The starting design is a nanobody of 118 residues, modelled against a RelE/ParE family toxin from Parabacteroides johnsonii, part of a type II toxin-antitoxin system. All structures here are computed, so every effect on binding is a prediction rather than a measurement.

Target sequence: MVEVNSIRWKDGALDDLTTIAQWYSNDDRPQVAEKIVAEILHSIDLLMTNPCMGRVDILLSDDTMRYRSFVAHPYYKIIYYTDDTNHVVHIMAIWDCRRDIASMKDLLSR

Starting nanobody: QVQLVQSGGGLVQAGGSLRLSCAASVRNSSAFLMGWYRQAPGKQRELVADIFLNGTTLYADSGKGRFTISRDNAKNTVYLQMNRLKPEDTAVYYCHAIDRDSYSAIAWGQGTQVTVSS

This is the structural model for those sequences.
Amino acid sequence: MVEVNSIRWKDGALDDLTTIAQWYSNDDRPQVAEKIVAEILHSIDLLMTNPCMGRVDILLSDDTMRYRSFVAHPYYKIIYYTDDTNHVVHIMAIWDCRRDIASMKDLLSR
Amino acid sequence: QVQLVQSGGGLVQAGGSLRLSCAASVRNSSAFLMGWYRQAPGKQRELVADIFLNGTTLYADSGKGRFTISRDNAKNTVYLQMNRLKPEDTAVYYCHAIDRDSYSAIAWGQGTQVTVSS
């Protein structure tokens, strides 16, 4: 597998993480927010050593862009792609698995 | 690529206060998330508090109401004000941060010992 030297967060993906934390904190469940955020970040560290462990997301991918997804929590998956030329994993979104696919495609165009 | 330098900590009597500081060295951006974890002997590292760039905060129950996290975005520095300290707050406190570009998902500081005597 191609080695990855760094992680790059898209602005939208950082916003997704903040929104998840705010949602659970506003619902008086900050411990859930803490655990979910920690699990997502742990999964991203695993992507550094295993960048292809996420499945190619056929619904999001096309001939020009190959997105991968990895389920970091029962409700959340990481949408990312690998830049093999620069050895970077680009974190594109943290997606709530309960939302529809059309909404996810819109988020990736942000 | 992010380097975190912690300061503060030390020994304090129960009921006392301490303020921890952590400065992030970033090249091209502000740290997006900063916060603290702590690890007492024989225990797992646990969250104490996080603060996002937009000011959103998360607090673990153990320090809720006693600890206040804040940040100075111009200095890329995060602060943890710890009041009414208890012996069970004794731990090594680790600053952590997320930056947009990094060699790891989370950067960690060197750790600082906080010891609360009865």

Numbering runs sequentially along each chain, without an antibody scheme. The nanobody's CDR3 lies along the target strand from Ser6 to Trp9. Its Arg100 and Ser102 pair backbone to backbone with target Trp9 and Ile7, while its Arg100 and Asp101 form salt bridges with target Asp11 and Arg8. The loop also reaches the target helix bearing Leu41, Ile44 and Asp45. CDR1 and CDR2 cover the helical stretch from target Leu14 to Gln22, and the framework meets target Gln31 and Glu34.

Each mutant is made from, and compared with, the best design so far, called the parent.

The first mutant changes serine 104 to threonine and alanine 105 to glycine, both in CDR3. The predicted direction for binding is downward. Ala105 rests against target Ile44 and Asp45 and hydrogen-bonds to the latter through its backbone. Glycine gives up these contacts, and Thr104 only grazes target Met48. The salt bridge to target Arg8 and the pairing with target Ile7 also disappear, suggesting a loosened loop. The parent stays.

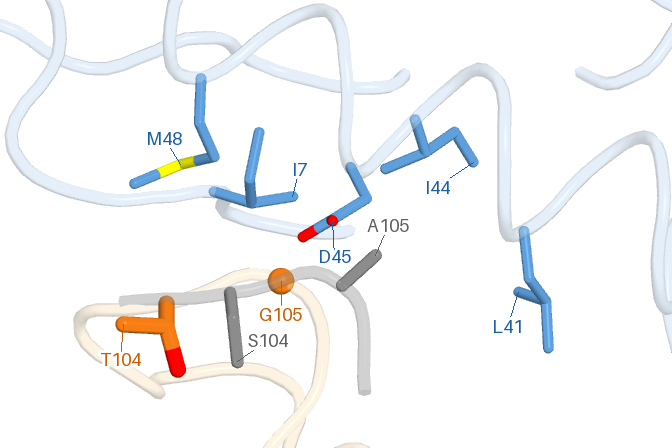
Alanine 105 to glycine and serine 104 to threonine near target Ile7, Ile44, Asp45 and Met48, with old side chains gray, new ones orange and target residues blue. The close-ups each come from a single predicted structure, whose polar contacts are dashed; a bond that most other predictions lack is treated as absent in the text.

Next, CDR3 takes aspartate 101 to glutamate and tyrosine 103 to arginine. Seemingly, the modelled affinity is higher than the parent's. The longer Glu101 keeps the salt bridge to target Arg8. Arg103 trades tyrosine's packing on target Ser6 for glancing contacts, and the nanobody's Leu58 picks up target Pro30. These small differences do not clearly explain the gain. Both replacements carry forward in the new parent.

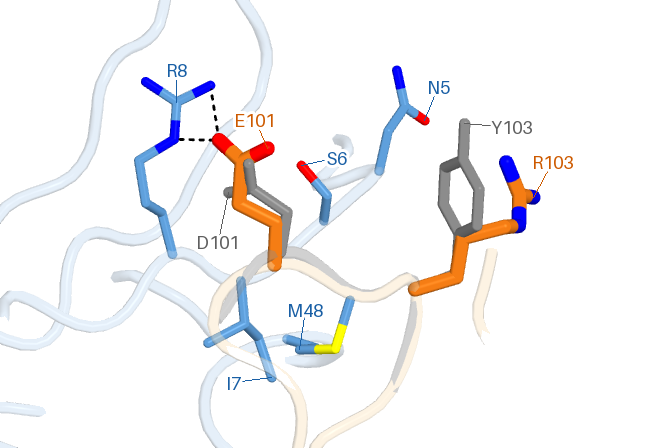
Aspartate 101 to glutamate and tyrosine 103 to arginine beside target Asn5, Ser6, Ile7 and Arg8.

Another mutant combines phenylalanine 32 to valine in CDR1, threonine 56 to asparagine in CDR2 and arginine 100 to methionine in CDR3. Its affinity is estimated to be far lower than the parent's, and it has no reliable pose. In the parent, Phe32 and Arg100 lean on target Leu14, and Thr56 hydrogen-bonds to target Gln22. Valine has less reach, and methionine lacks the charge to pair with target Asp11. Any of these could matter, and none is kept.

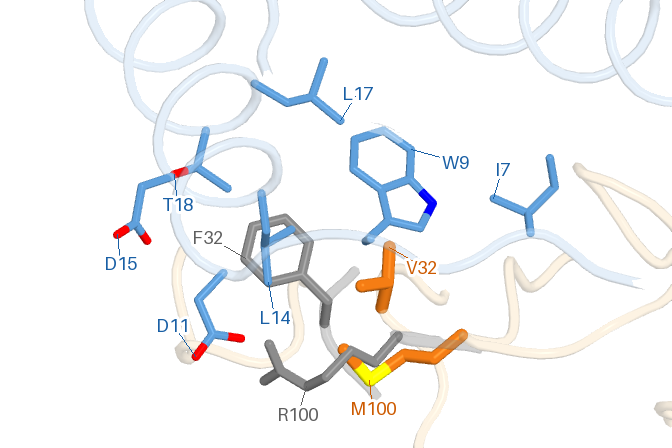
Arginine 100 to methionine and phenylalanine 32 to valine near target Trp9, Asp11 and Leu14.

With threonine 56 to isoleucine, arginine 100 to leucine and glutamate 101 to lysine, predicted binding moves sharply downward. Again the model cannot place the nanobody with confidence. Isoleucine has no hydroxyl for target Gln22, leucine has no charge for target Asp11, and lysine would bring a positive charge toward target Arg8. The combined loss of polar partners is a plausible cause. The parent stands.

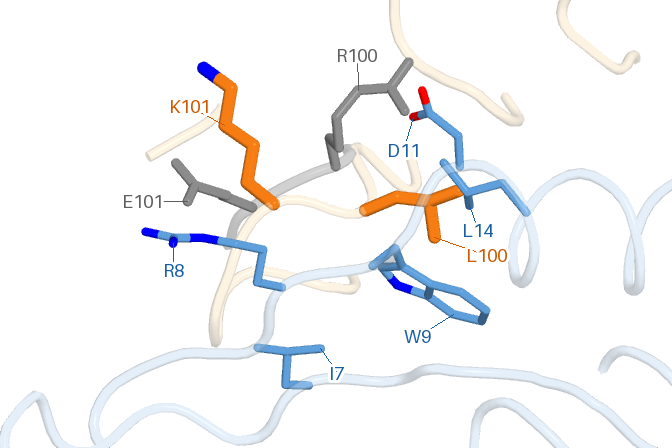
Arginine 100 to leucine and glutamate 101 to lysine, laid onto the parent's pose near target Arg8, Trp9 and Asp11.

Changing isoleucine 98 to tyrosine and serine 104 to threonine in CDR3 seemingly leaves modelled affinity far below the parent's. Tyr98 keeps isoleucine's contact with target Leu41 and adds packing and a hydrogen bond to target Trp9. However, Thr104 loses serine's light touch on the target, and the nanobody's Ile106 comes off target Leu41. The loop may accommodate this pair poorly despite the new bond. The mutant is set aside.

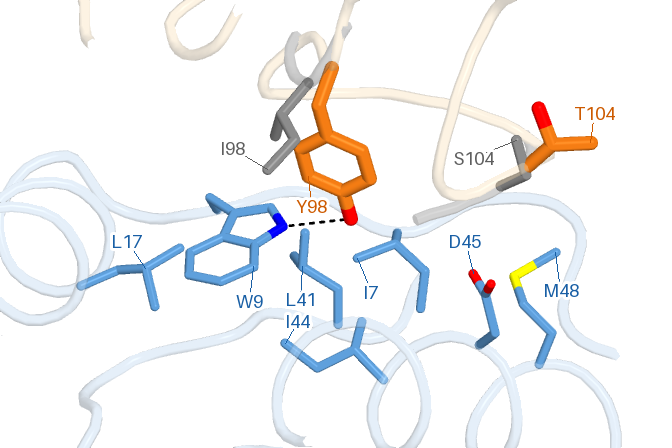
Isoleucine 98 to tyrosine and serine 104 to threonine among target Ile7, Trp9, Leu41 and Met48.

The next replacements are phenylalanine 52 to histidine in CDR2, with arginine 100 to threonine and isoleucine 106 to valine in CDR3. Estimated affinity is much lower than the parent's, and no dependable pose emerges. Histidine is more polar than the ring that covers target Leu17, Thr18 and Ala21, and valine offers less to target Leu41. Every mutant lacking Arg100 has lost its pose, which implicates the bridge to target Asp11, although arginine is never replaced alone. The parent remains.

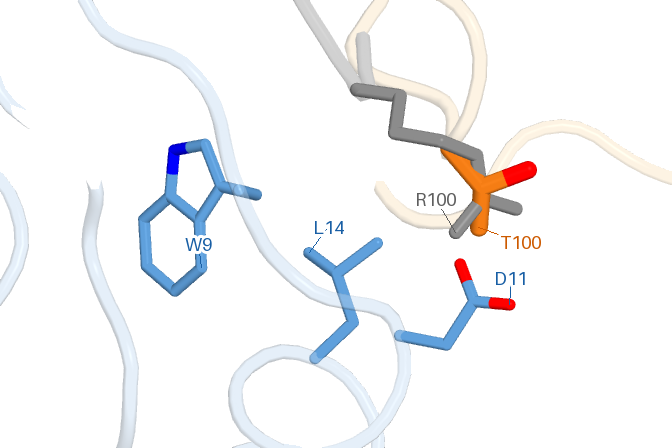
Arginine 100 to threonine beside target Trp9, Asp11 and Leu14.

For serine 102 to threonine with alanine 105 to glycine, both in CDR3, the predicted effect on binding is downward. Thr102 only brushes target Ile7, without serine's backbone pairing. Gly105 loses alanine's hold on target Ile44 and Asp45. In this setting the loop appears less well fastened to both strand and helix, and the parent is retained.

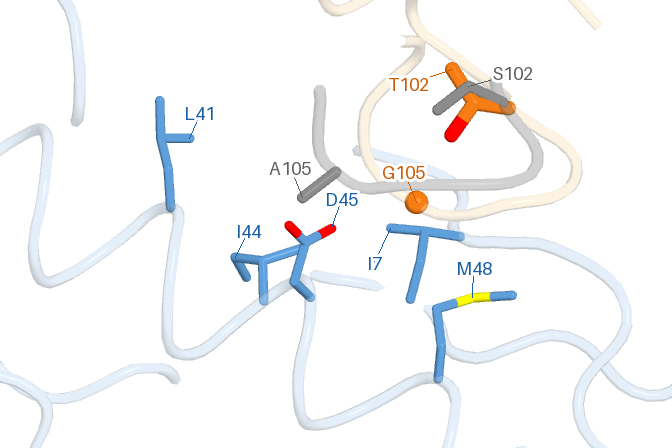
Alanine 105 to glycine and serine 102 to threonine near target Ile7, Ile44 and Asp45.

Pairing phenylalanine 32 to tyrosine in CDR1 with alanine 105 to glycine in CDR3 appears to give a lower modelled affinity than the parent's. Tyr32 sits on target Leu14 as phenylalanine does, with no target partner for its hydroxyl. Gly105 again loses the bond to target Asp45. The nanobody's Asp61 gains a hydrogen bond to target Gln31, apparently too little to compensate. Neither replacement is adopted.

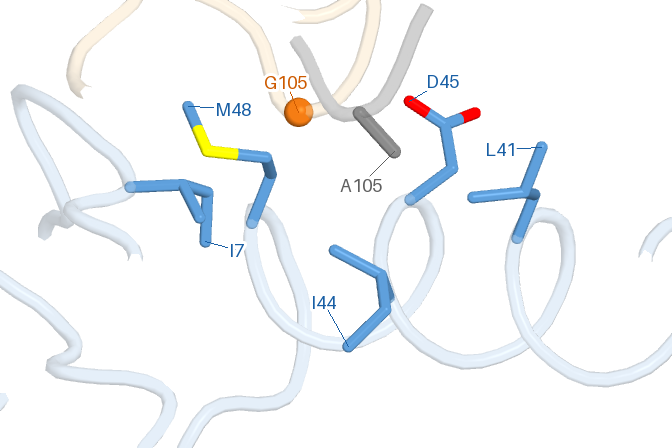
Alanine 105 to glycine near target Ile7, Ile44, Asp45 and Met48.

A further CDR3 mutant has glutamate 101 to aspartate, serine 104 to threonine and alanine 105 to glycine. Its affinity is estimated at far below the parent's. Asp101 loses the salt bridge to target Arg8, Thr104 makes only faint contacts, and Gly105 releases target Ile44 and Asp45. Aspartate forms that bridge in the starting design, so loop placement is a likelier explanation than its shorter reach. The parent is unchanged.

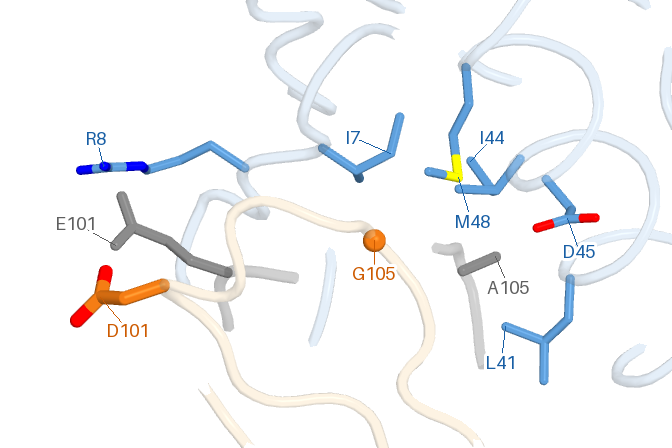
Alanine 105 to glycine and glutamate 101 to aspartate near target Ile7, Arg8 and Asp45.

Isoleucine 98 to tyrosine, serine 102 to threonine and alanine 105 to glycine together send predicted binding upward. Tyr98 packs against target Trp9 and Leu41 and hydrogen-bonds to the tryptophan. This time Thr102 keeps the pairing with target Ile7, and Gly105 keeps the bond to target Asp45. The nanobody's Lys64 also gains a salt bridge to target Asp28. The same mutant without Tyr98 falls short of this parent, so tyrosine makes the difference here, perhaps by steadying the loop. All three replacements enter the new parent.

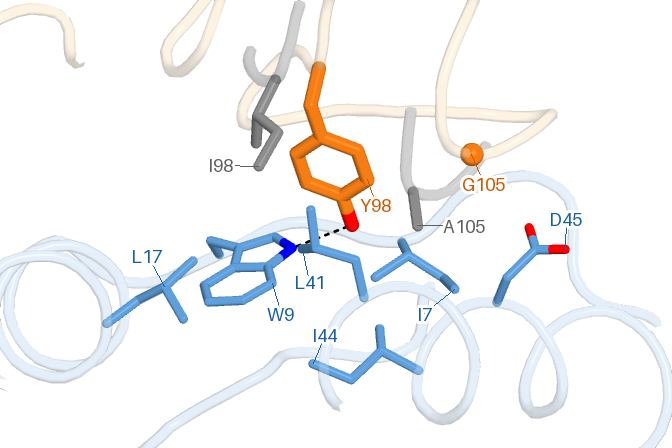
Isoleucine 98 to tyrosine and alanine 105 to glycine among target Trp9, Leu41, Ile44 and Asp45.

The following mutant takes alanine 31 to proline in CDR1, and tyrosine 98 to leucine and threonine 102 to serine in CDR3. Seemingly, its computed affinity is far lower than the parent's. Position 31 has no steady target contact either way, and Ser102 preserves the backbone pairing. Leu98 still touches target Trp9 but loses the hydrogen bond and the packing on target Leu41, making it the likeliest cause. The parent stays.

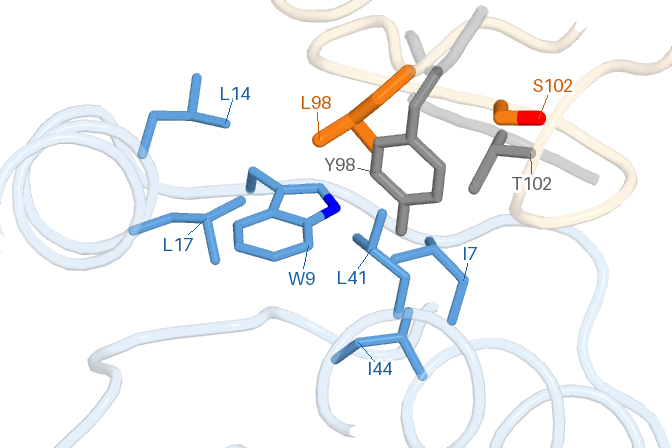
Tyrosine 98 to leucine and threonine 102 to serine near target Ile7, Trp9 and Leu41.

Within CDR1, serine 30 to threonine, alanine 31 to proline and phenylalanine 32 to tyrosine give an estimated affinity above the parent's. Where phenylalanine only packs on target Leu14, Tyr32 also reaches target Leu17 and hydrogen-bonds to the side chain of target Thr18 and the backbone of target Leu14 and Thr18. Thr30 and Pro31 make no lasting target contact. They or the altered CDR3 may help orient the ring, since the earlier Tyr32 mutant lacks these bonds. This mutant becomes the parent.

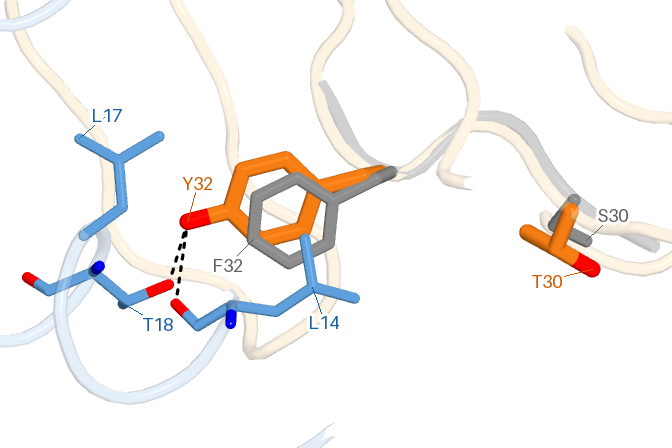
Phenylalanine 32 to tyrosine and serine 30 to threonine, shown with target Leu14, Leu17 and Thr18.

With leucine 58 to isoleucine in CDR2 and threonine 102 to proline in CDR3, the predicted direction is downward. Ile58 keeps leucine's contacts with target Pro30 and Ala33 but misses target Glu34. Pro102 still packs on target Ile7, but proline has no backbone NH to donate, and the pairing vanishes, as does that of the nanobody's Arg100 with target Trp9. Disrupted strand pairing probably contributes to the loss. The parent is kept.

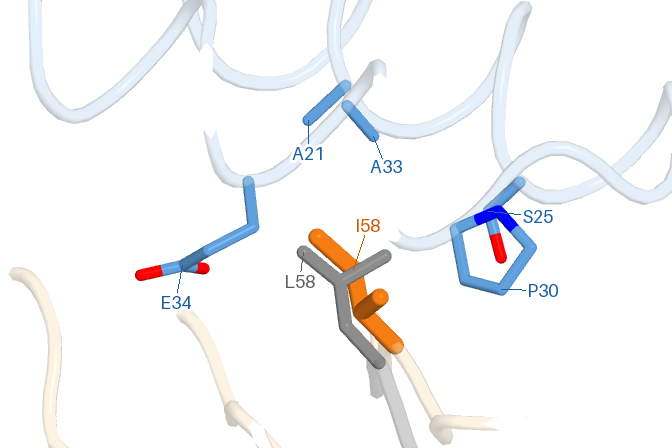
Leucine 58 to isoleucine beside target Pro30, Ala33 and Glu34.

In CDR2, aspartate 50 to glutamate and tyrosine 59 to isoleucine seemingly leave modelled affinity about the same as the parent's. Asp50 lies close to the like-charged target Glu34, and Glu50 retains that charge while only grazing it. Position 59 skims target Pro30 with either side chain. Little changes at the interface, and the parent stays.

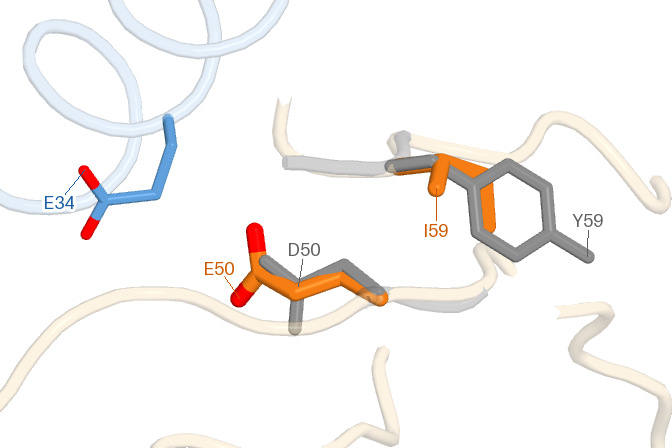
Aspartate 50 to glutamate and tyrosine 59 to isoleucine, shown with target Glu34.

Reverting tyrosine 98 to isoleucine and threonine 102 to serine in CDR3 gives an estimated affinity far below the parent's. Ile98 packs on target Trp9 and Leu41 but cannot make the hydrogen bond. Ser102 keeps the backbone pairing but loses threonine's packing on target Ile7. The nanobody's Tyr32 also slips off target Leu17, which suggests that the loops seat each other. Neither reversion is kept.

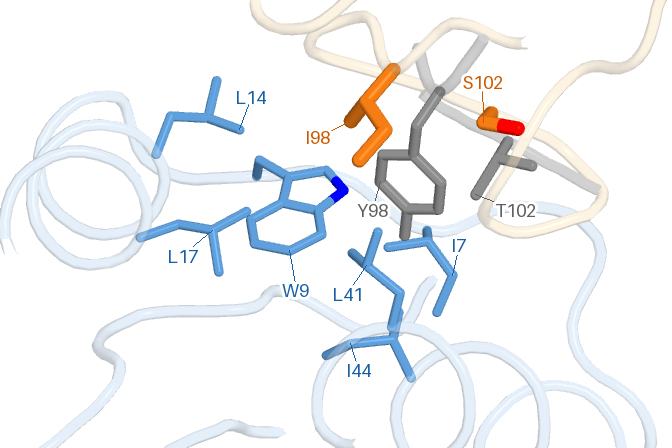
Tyrosine 98 to isoleucine and threonine 102 to serine near target Ile7, Trp9 and Leu41.

Tyrosine 32 to phenylalanine in CDR1, with tyrosine 98 to isoleucine and arginine 103 to glutamate in CDR3, moves predicted binding steeply downward. The pose shifts, and the hydrogen bonds made by both tyrosines are gone. Glu103 packs on target Arg8, where arginine lies against target Ser6, and the nanobody's Arg100 loses its backbone pairing with target Trp9. The missing hydroxyls may leave the nanobody freer to slide. The parent stands.

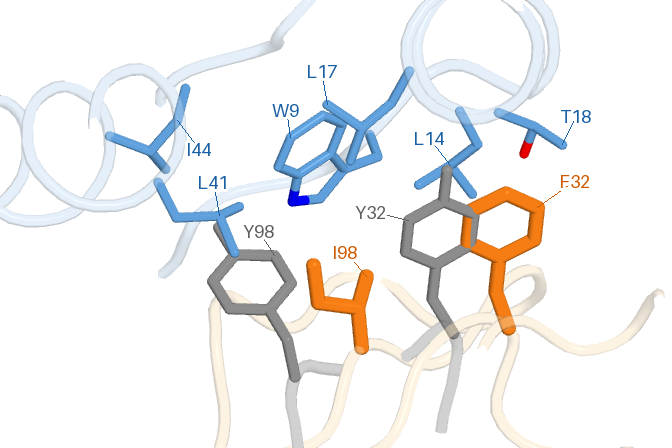
Tyrosine 32 to phenylalanine and tyrosine 98 to isoleucine near target Trp9, Leu14, Thr18 and Leu41.

Another mutant joins tyrosine 32 to phenylalanine in CDR1 with glutamate 101 to aspartate and threonine 102 to serine in CDR3. Its modelled affinity appears lower than the parent's. Asp101 forms a salt bridge with target Arg8, which this parent's Glu101 only brushes. That seemingly cannot offset Phe32 losing the hydrogen bonds to the target helix and Ser102 losing the packing on target Ile7. The parent is retained.

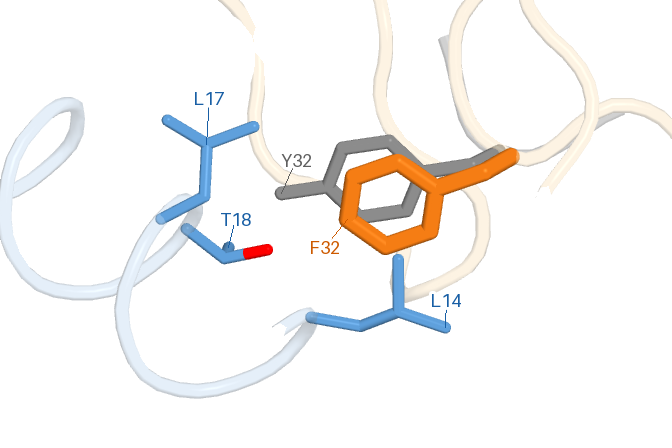
Tyrosine 32 to phenylalanine beside target Leu14, Leu17 and Thr18.

That parent is the best design overall, with a confidently modelled interface and predicted binding far better than the start. It carries the replacements Thr30, Pro31, Tyr32, Tyr98, Glu101, Thr102, Arg103 and Gly105.

Final nanobody: QVQLVQSGGGLVQAGGSLRLSCAASVRNSTPYLMGWYRQAPGKQRELVADIFLNGTTLYADSGKGRFTISRDNAKNTVYLQMNRLKPEDTAVYYCHAYDRETRSGIAWGQGTQVTVSS

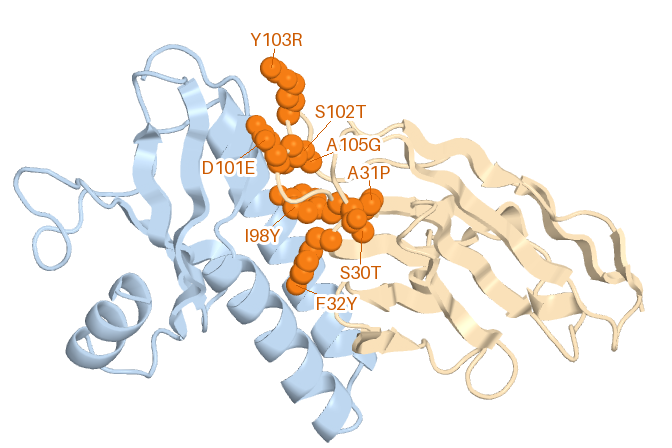
The final complex, with the target pale blue, the nanobody pale orange and side chains that differ from the start as orange spheres.

For this target, the predictions favor a CDR3 paired with the strand at target Ile7 and Trp9. On the nanobody, they favor arginine at 100 to meet target Asp11, and threonine at 102 to offer target Ile7 both backbone pairing and packing. They also favor aromatic rings with hydroxyls: Tyr98 against target Trp9 and Leu41, and Tyr32 against target Leu14 and Thr18. Both depend on their surroundings, as each also appears in a mutant predicted to bind worse.

The supporting contacts are nonpolar packing from the nanobody's Phe52, Leu58 and Ile106 on the target helices, and hydrogen bonds from its Thr56 and framework Tyr37 to target Gln22 and Glu34. Its position 101 is acidic in every improved design, though the best needs no salt bridge to target Arg8. The predictions argue against removing Arg100, proline at 102, threonine at 104, and glycine at 105 without Tyr98. Because replacements always come in groups, these preferences are safest applied in the combinations modelled here.